# Nanobody substitutions against an LprI domain protein

The target is the lysozyme inhibitor LprI N-terminal domain-containing protein from Proteobacteria bacterium SG_bin9.

Target sequence: MIAVITGALSVTTPALADCKADLAAVDTSFTETLKRLESVAKGTQAQKCAAYRSHVKIMINGYNVFMRCMSGHEQRENAGQMSDSIGDFNELIKRRCSR

Starting nanobody, numbered sequentially along the chain: QVQLQESGGGLVQAGGSLRVSCAASGRFPFPFTMAWFRQAPGKEREFLAAMDIDLNAYYGDSVRGRFTISRDYAKNSVDLQLDGLRPEDTAVYYCAASSDTRGLDDPERYDYWGQGTQVTVSS

Predicted structure:
Amino acid sequence: MIAVITGALSVTTPALADCKADLAAVDTSFTETLKRLESVAKGTQAQKCAAYRSHVKIMINGYNVFMRCMSGHEQRENAGQMSDSIGDFNELIKRRCSR
Amino acid sequence: QVQLQESGGGLVQAGGSLRVSCAASGRFPFPFTMAWFRQAPGKEREFLAAMDIDLNAYYGDSVRGRFTISRDYAKNSVDLQLDGLRPEDTAVYYCAASSDTRGLDDPERYDYWGQGTQVTVSS
């Protein structure tokens, strides 16, 4: 029995192999969501609030990629900054977007 | 944590112009309120200008009409164009950022500060 290949369970995971691409996609998505915020800065309250909520969703995705793809000091710094920003933006949405 | 870095200071003759820039470090941009303050030796930090998340600009009385704030969301930066400089504008110029839109002219309401850039205006 049991010359089973237990050590091979650490075979490459596609998510870890693609972290470079996922981090680049995060950077692209940040540029796009910031352009949206800029484009609606003088728009209606509804337009601004939709962009604020979309921005938070993009930040949450970025946080998740950082937690999966970074480690040590780099992870703590980047994920911590993102977590703080998510919290701050949710407070902004609460203050300005409560109807 | 956000790190702010100022650049563009230097020595300029009275009547001249400078542009100081502030870039936020890190992988993600922060579209918070960003502001400029200055501090001359022996004086309290003075509010110069702020730009909120909706790109509204606000100016201190001493610099209105001479200084112009602008913000670039794609570069995650805020700039201050300093025109009509006078020797009394000599100071260290600090960039600041707040996670909250209520801290325009109050330095205690800003959570993040740069190291400052020296602007020196000769007569």

All structures and binding effects here are computed predictions, not measurements.

## 1. F30L

The starting nanobody is the first template, the design each candidate is built from and compared with. Its Phe30, in CDR1, rests against the target's Gln81. With leucine there, predicted affinity is about the same, and the template stays. Leu30 touches the target's Ser85 instead, apparently trading one modest contact for another.

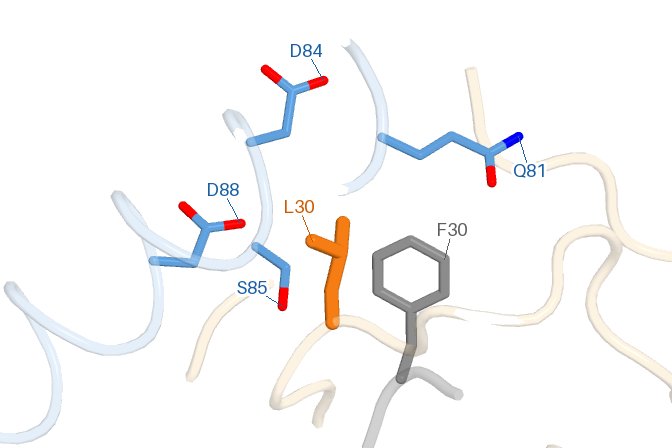
F30L near the target's Gln81 and Ser85, with the old side chain gray, the new one orange and target residues blue. In every panel, a dashed line is a polar contact in that particular model; the text counts only contacts that most of the models share.

## 2. L55Y

Leu55 in CDR2 lies against the target's Ala41. The tyrosine candidate is predicted to bind about as tightly and is not kept. Tyr55 gains a hydrogen bond to the target's Glu38, but the binder's Pro31 loses packing, which may cancel the benefit.

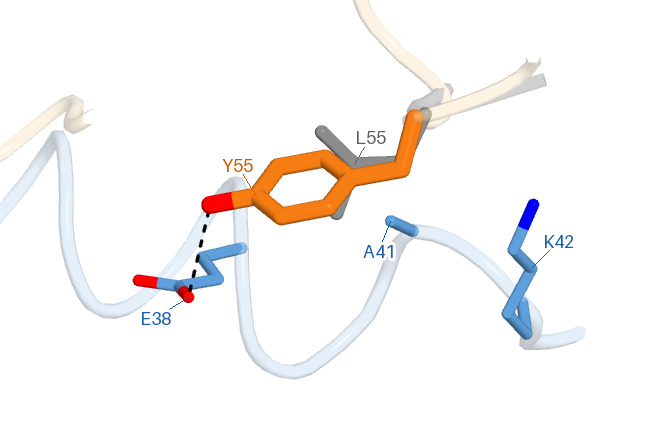
L55Y beside the target's Glu38, Ala41 and Lys42.

## 3. S99K

Ser99 in CDR3 hydrogen-bonds to the target's Asp88. Lysine gives a higher predicted affinity, and this candidate becomes the template. Lys99 forms a salt bridge with Asp88, and its backbone hydrogen-bonds to the target's Arg95. Pairing opposite charges plausibly helps, though the whole pose also shifts, so the salt bridge may not be the main cause.

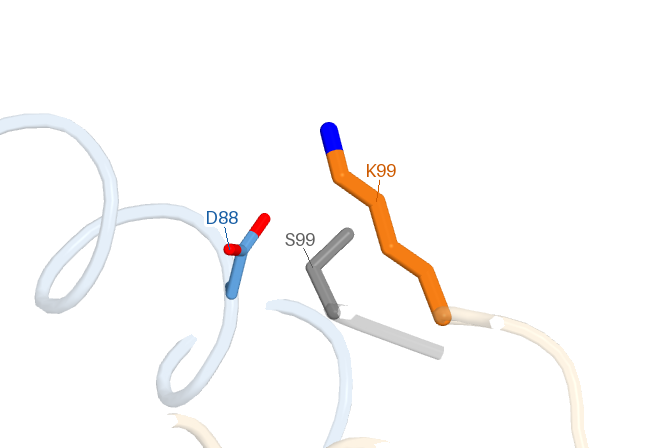
S99K with the target's Asp88.

## 4. I53V

In CDR2, Ile53 packs against the target's Phe89. The valine candidate is predicted to bind more weakly and is dropped. One carbon shorter, Val53 loses Phe89 and only grazes the target's Tyr52 and Arg96. This hydrophobic contact seems to need isoleucine's reach.

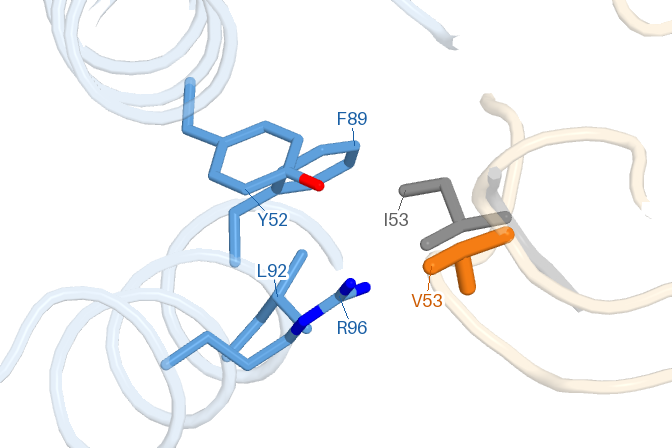
I53V among the target's Tyr52, Phe89, Leu92 and Arg96.

## 5. R27V

The binder's Arg27, in CDR1, forms a salt bridge with the target's Asp27. Predicted affinity is lower with valine, so arginine stays. Val27 finds the target's Phe30, but that small nonpolar contact probably cannot replace the charge pair.

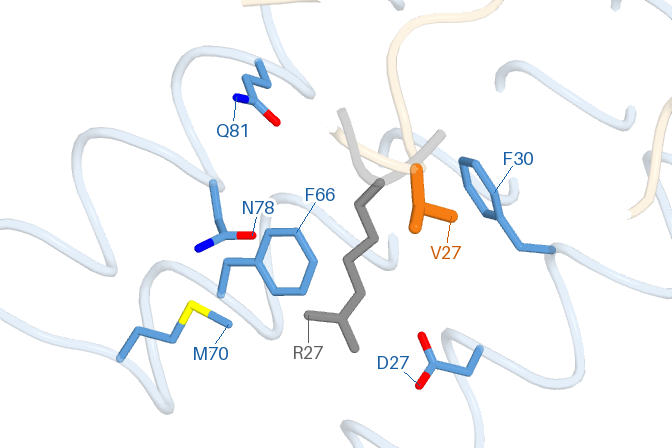
R27V near the target's Asp27, Phe30 and Phe66.

## 6. F32L

Phe32 in CDR1 leans on the target's Asp88. With leucine, the nanobody is predicted to bind more tightly, and F32L joins S99K in the template. Leu32 keeps Asp88 and also reaches the target's Phe89 and Leu92. A smaller, branched side chain seems to fit this hydrophobic patch better than a flat ring.

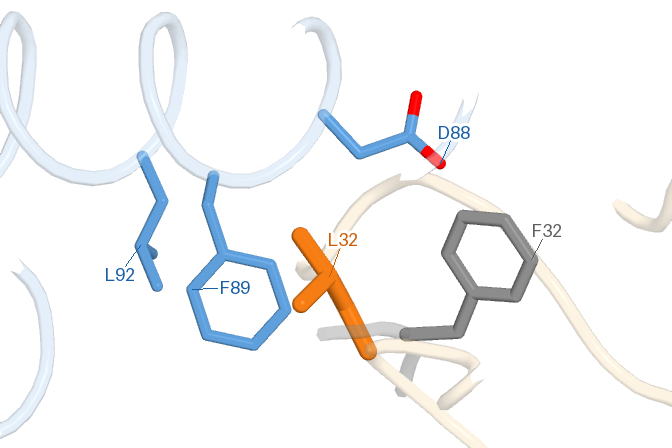
F32L against the target's Asp88, Phe89 and Leu92.

## 7. P29Y

Pro29 in CDR1 makes only glancing contact with the target's Gln81. Predicted affinity is much higher with tyrosine, and the template now carries P29Y+F32L+S99K.

Tyr29 lies along the target's Gln81, Asp84, Ser85 and Asp88, and hydrogen-bonds to Asp88. Nearby, the binder's Arg27 gains hydrogen bonds to the target's Thr31 and the backbone of Asp27. The ring likely covers helix surface that proline left unused, and removing proline may also let the loop settle.

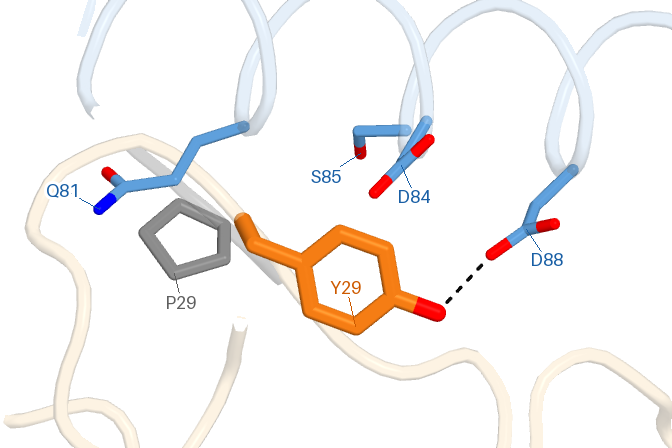
P29Y along the target's Gln81, Asp84, Ser85 and Asp88.

## 8. F28L

Phe28 in CDR1 nestles among the target's Phe30, Phe66, Asn78 and Met82, with a backbone hydrogen bond to Gln81. Leucine lowers predicted affinity and is not adopted. Leu28 keeps much of that packing but loses Met82, and the neighboring Arg27 loses hydrogen bonds. An aromatic ring may fill the pocket better and steady the loop.

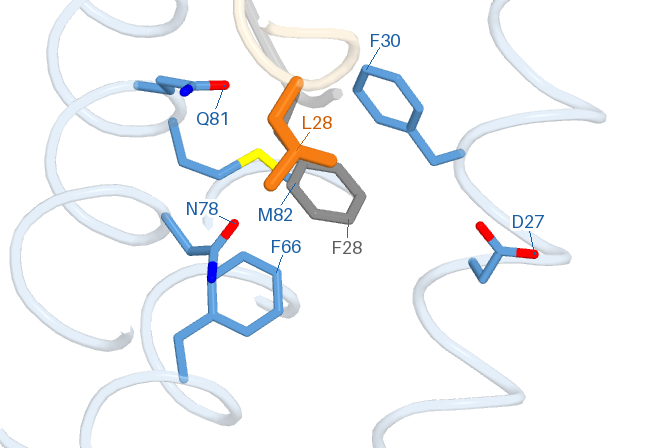
F28L among the target's Phe30, Phe66, Asn78 and Met82.

## 9. L55K

In the current template, Leu55 touches the target's Ala41, and its backbone hydrogen-bonds to Lys42. Lysine leaves predicted affinity essentially unchanged, so leucine remains. Lys55 keeps both contacts and adds a salt bridge to the target's Glu38, while the binder's Lys99 loses its own to Asp88. As with tyrosine, reaching Glu38 brings no net gain, suggesting a tolerant position.

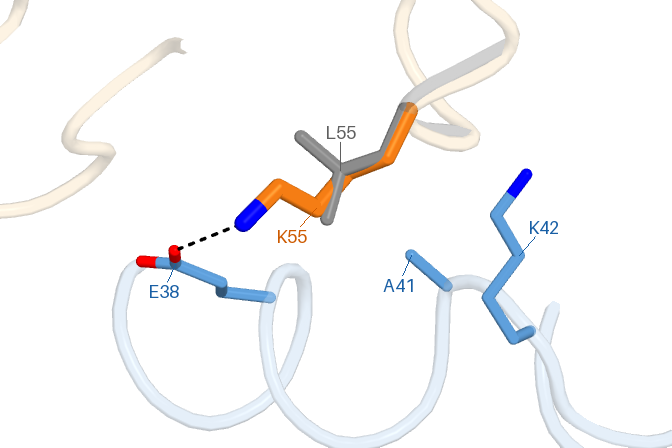
L55K beside the target's Glu38, Ala41 and Lys42.

## 10. D54S

Asp54 in CDR2 forms salt bridges with the target's Lys48 and Arg96, a hydrogen bond to Tyr52 and a backbone hydrogen bond to Lys42. The serine candidate is predicted to bind far more weakly and is discarded. It cannot be placed on the target with confidence, so its contacts are unknown. Short, neutral serine presumably cannot stand in for a carboxylate between positive charges.

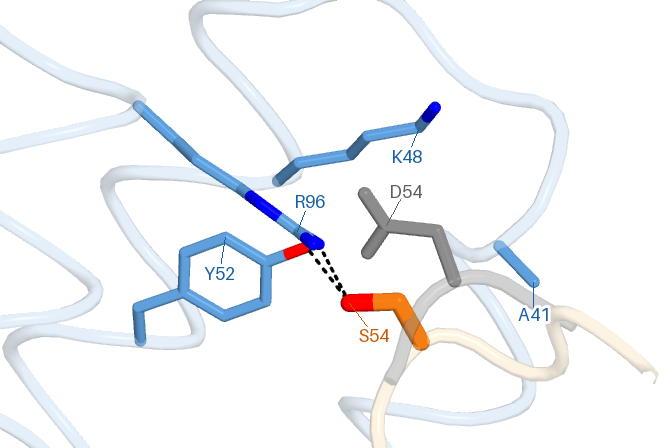
D54S with the target's Ala41, Lys48, Tyr52 and Arg96.

## 11. F28Y

This substitution adds a hydroxyl to Phe28, the ring that sits against the target's Phe30, Phe66, Asn78 and Met82. Predicted affinity holds about level, and the template is unchanged. Tyr28 preserves that packing and adds a hydrogen bond to the target's Asp27, while the binder's Arg27 loses one to the same residue's backbone. The ring seems to matter more than the hydroxyl.

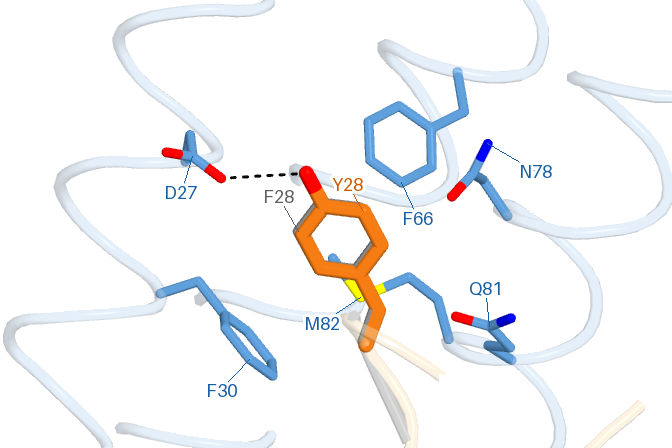
F28Y near the target's Asp27, Phe30, Phe66 and Met82.

## 12. L32Y

The template's Leu32 contacts the target's Asp88, Phe89 and Leu92. With tyrosine, predicted affinity is much lower, so leucine is retained. Tyr32 hydrogen-bonds to Asp88 but loses Phe89 and Leu92, and the binder's Arg27 and Phe28 lose contacts too. Like the original phenylalanine, it misses the hydrophobic patch, suggesting that a ring is the wrong shape here.

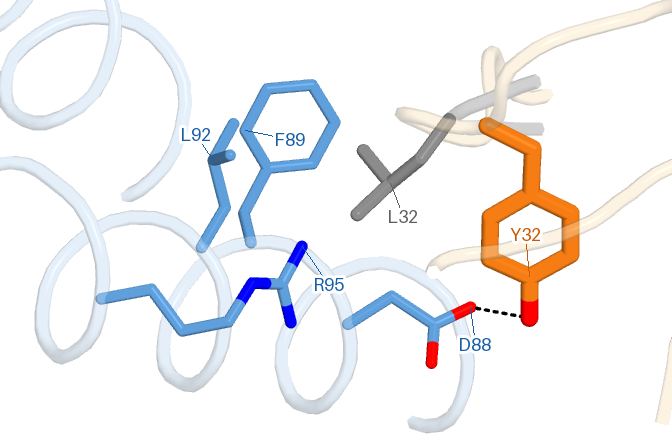
L32Y near the target's Asp88, Phe89, Leu92 and Arg95.

## 13. Y29D

Tyr29 covers the target's Gln81, Asp84, Ser85 and Asp88. The aspartate candidate is predicted to bind much more weakly and is set aside. Asp29 lies instead against the target's Phe30, His55 and Phe89, hydrogen-bonding to His55. Losing the ring's broad contact probably hurts, and a carboxylate is ill suited both to the acidic surface it leaves and to the aromatic one it meets.

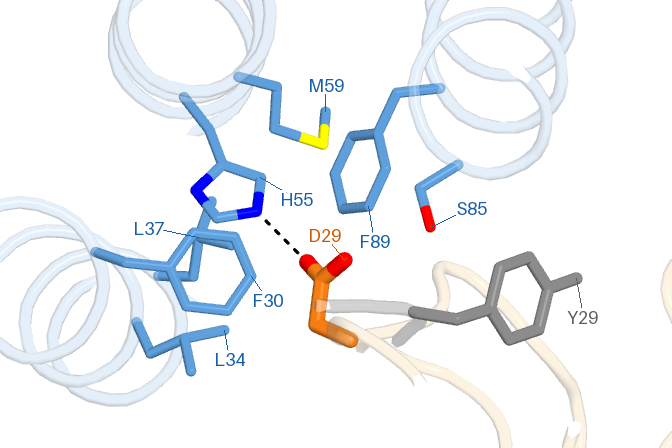
Y29D with the target's Phe30, His55, Ser85 and Phe89.

## 14. D100W

Asp100 in CDR3 makes a salt bridge with the target's Arg95. Tryptophan has little effect on predicted affinity and is not carried forward. Trp100 merely brushes Arg95, and the binder's Lys99 loses its salt bridge as well. The contacts do not explain the tolerance, though exposed charge pairs often contribute little in water.

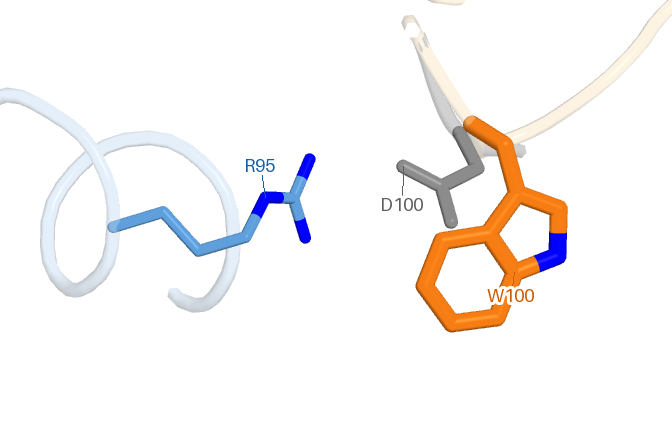
D100W beside the target's Arg95.

## 15. F28M

Methionine replaces Phe28 in the pocket formed by the target's Phe30, Phe66, Asn78 and Met82. Predicted affinity is lower, and phenylalanine stays. Met28 retains Phe66 and Met82 but loses the rest, and the binder's Arg27 again gives up hydrogen bonds. Together with the leucine and tyrosine results, this suggests the pocket prefers an aromatic ring to a merely nonpolar chain.

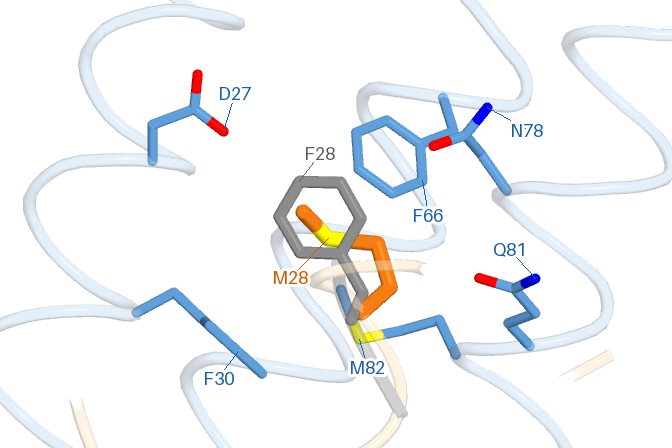
F28M among the target's Phe30, Phe66, Asn78 and Met82.

## 16. T101I

Thr101 in CDR3 hydrogen-bonds to the target's Arg95 and Arg96. The isoleucine candidate is predicted to bind about equally well, leaving the template as it is. Ile101 packs against the target's Leu92 and Arg96, apparently an even exchange of polar for nonpolar contact.

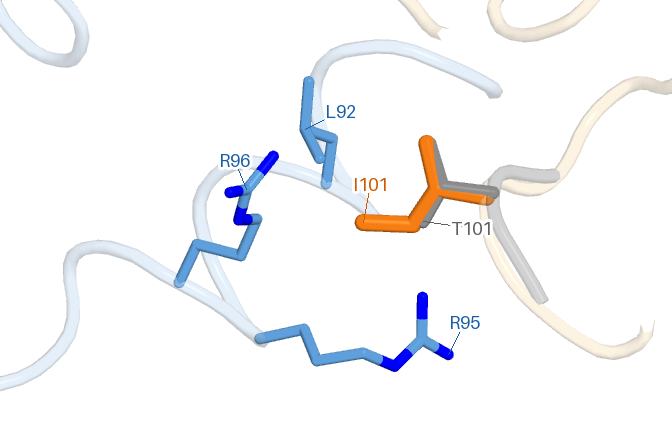
T101I near the target's Leu92, Arg95 and Arg96.

## 17. N56Q

Asn56 in CDR2 hydrogen-bonds to the target's Lys42. With the longer glutamine, predicted affinity hardly moves, and asparagine is kept. Gln56 scarcely reaches Lys42, while the binder's Asp52 gains a salt bridge to the target's Arg96. Either the changes balance or the original bond is worth little.

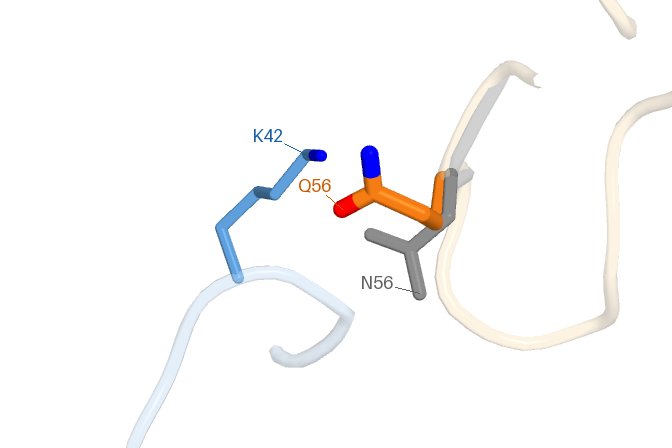
N56Q beside the target's Lys42.

## The final design

The best design is candidate 7, carrying P29Y+F32L+S99K. It is predicted to bind much more tightly than the starting nanobody, and its interface is modelled with confidence.

Final sequence: QVQLQESGGGLVQAGGSLRVSCAASGRFYFPLTMAWFRQAPGKEREFLAAMDIDLNAYYGDSVRGRFTISRDYAKNSVDLQLDGLRPEDTAVYYCAASKDTRGLDDPERYDYWGQGTQVTVSS

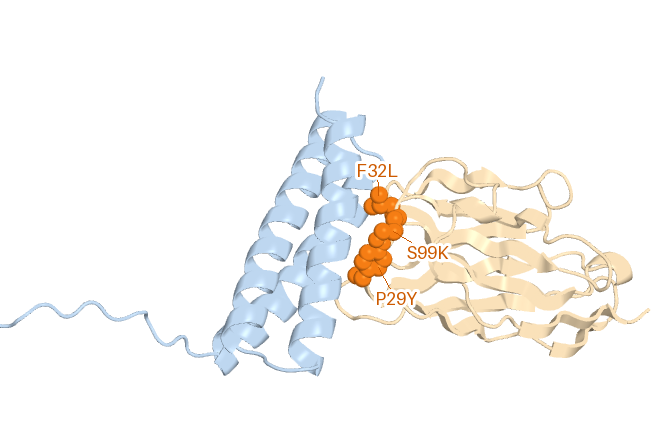
The final complex, with the target pale blue, the binder pale orange and the side chains that differ from the start as orange spheres.

## What this target wants

The predictions favor a CDR1 closely fitted to the target's helices. That means arginine at binder position 27 to pair with the target's Asp27, and an aromatic ring at 28 for the pocket of Phe30, Phe66 and Met82. They also favor tyrosine at 29, lying along the target's Gln81 to Asp88, and leucine at 32 against Phe89 and Leu92.

In CDR2, they favor aspartate at 54 between the target's Lys48 and Arg96, and isoleucine at 53 to reach Phe89. In CDR3, lysine is preferred to serine at 99, near the target's Asp88. Binder positions 30, 55, 56, 100 and 101 tolerate the substitutions tried, with no predicted gain.

The largest predicted losses come from serine at 54, aspartate at 29 and tyrosine at 32. Valine at 27 or 53 and leucine or methionine at 28 are also best avoided. A new hydrogen bond or salt bridge does not by itself raise predicted affinity, especially when it comes at the cost of well-fitted packing.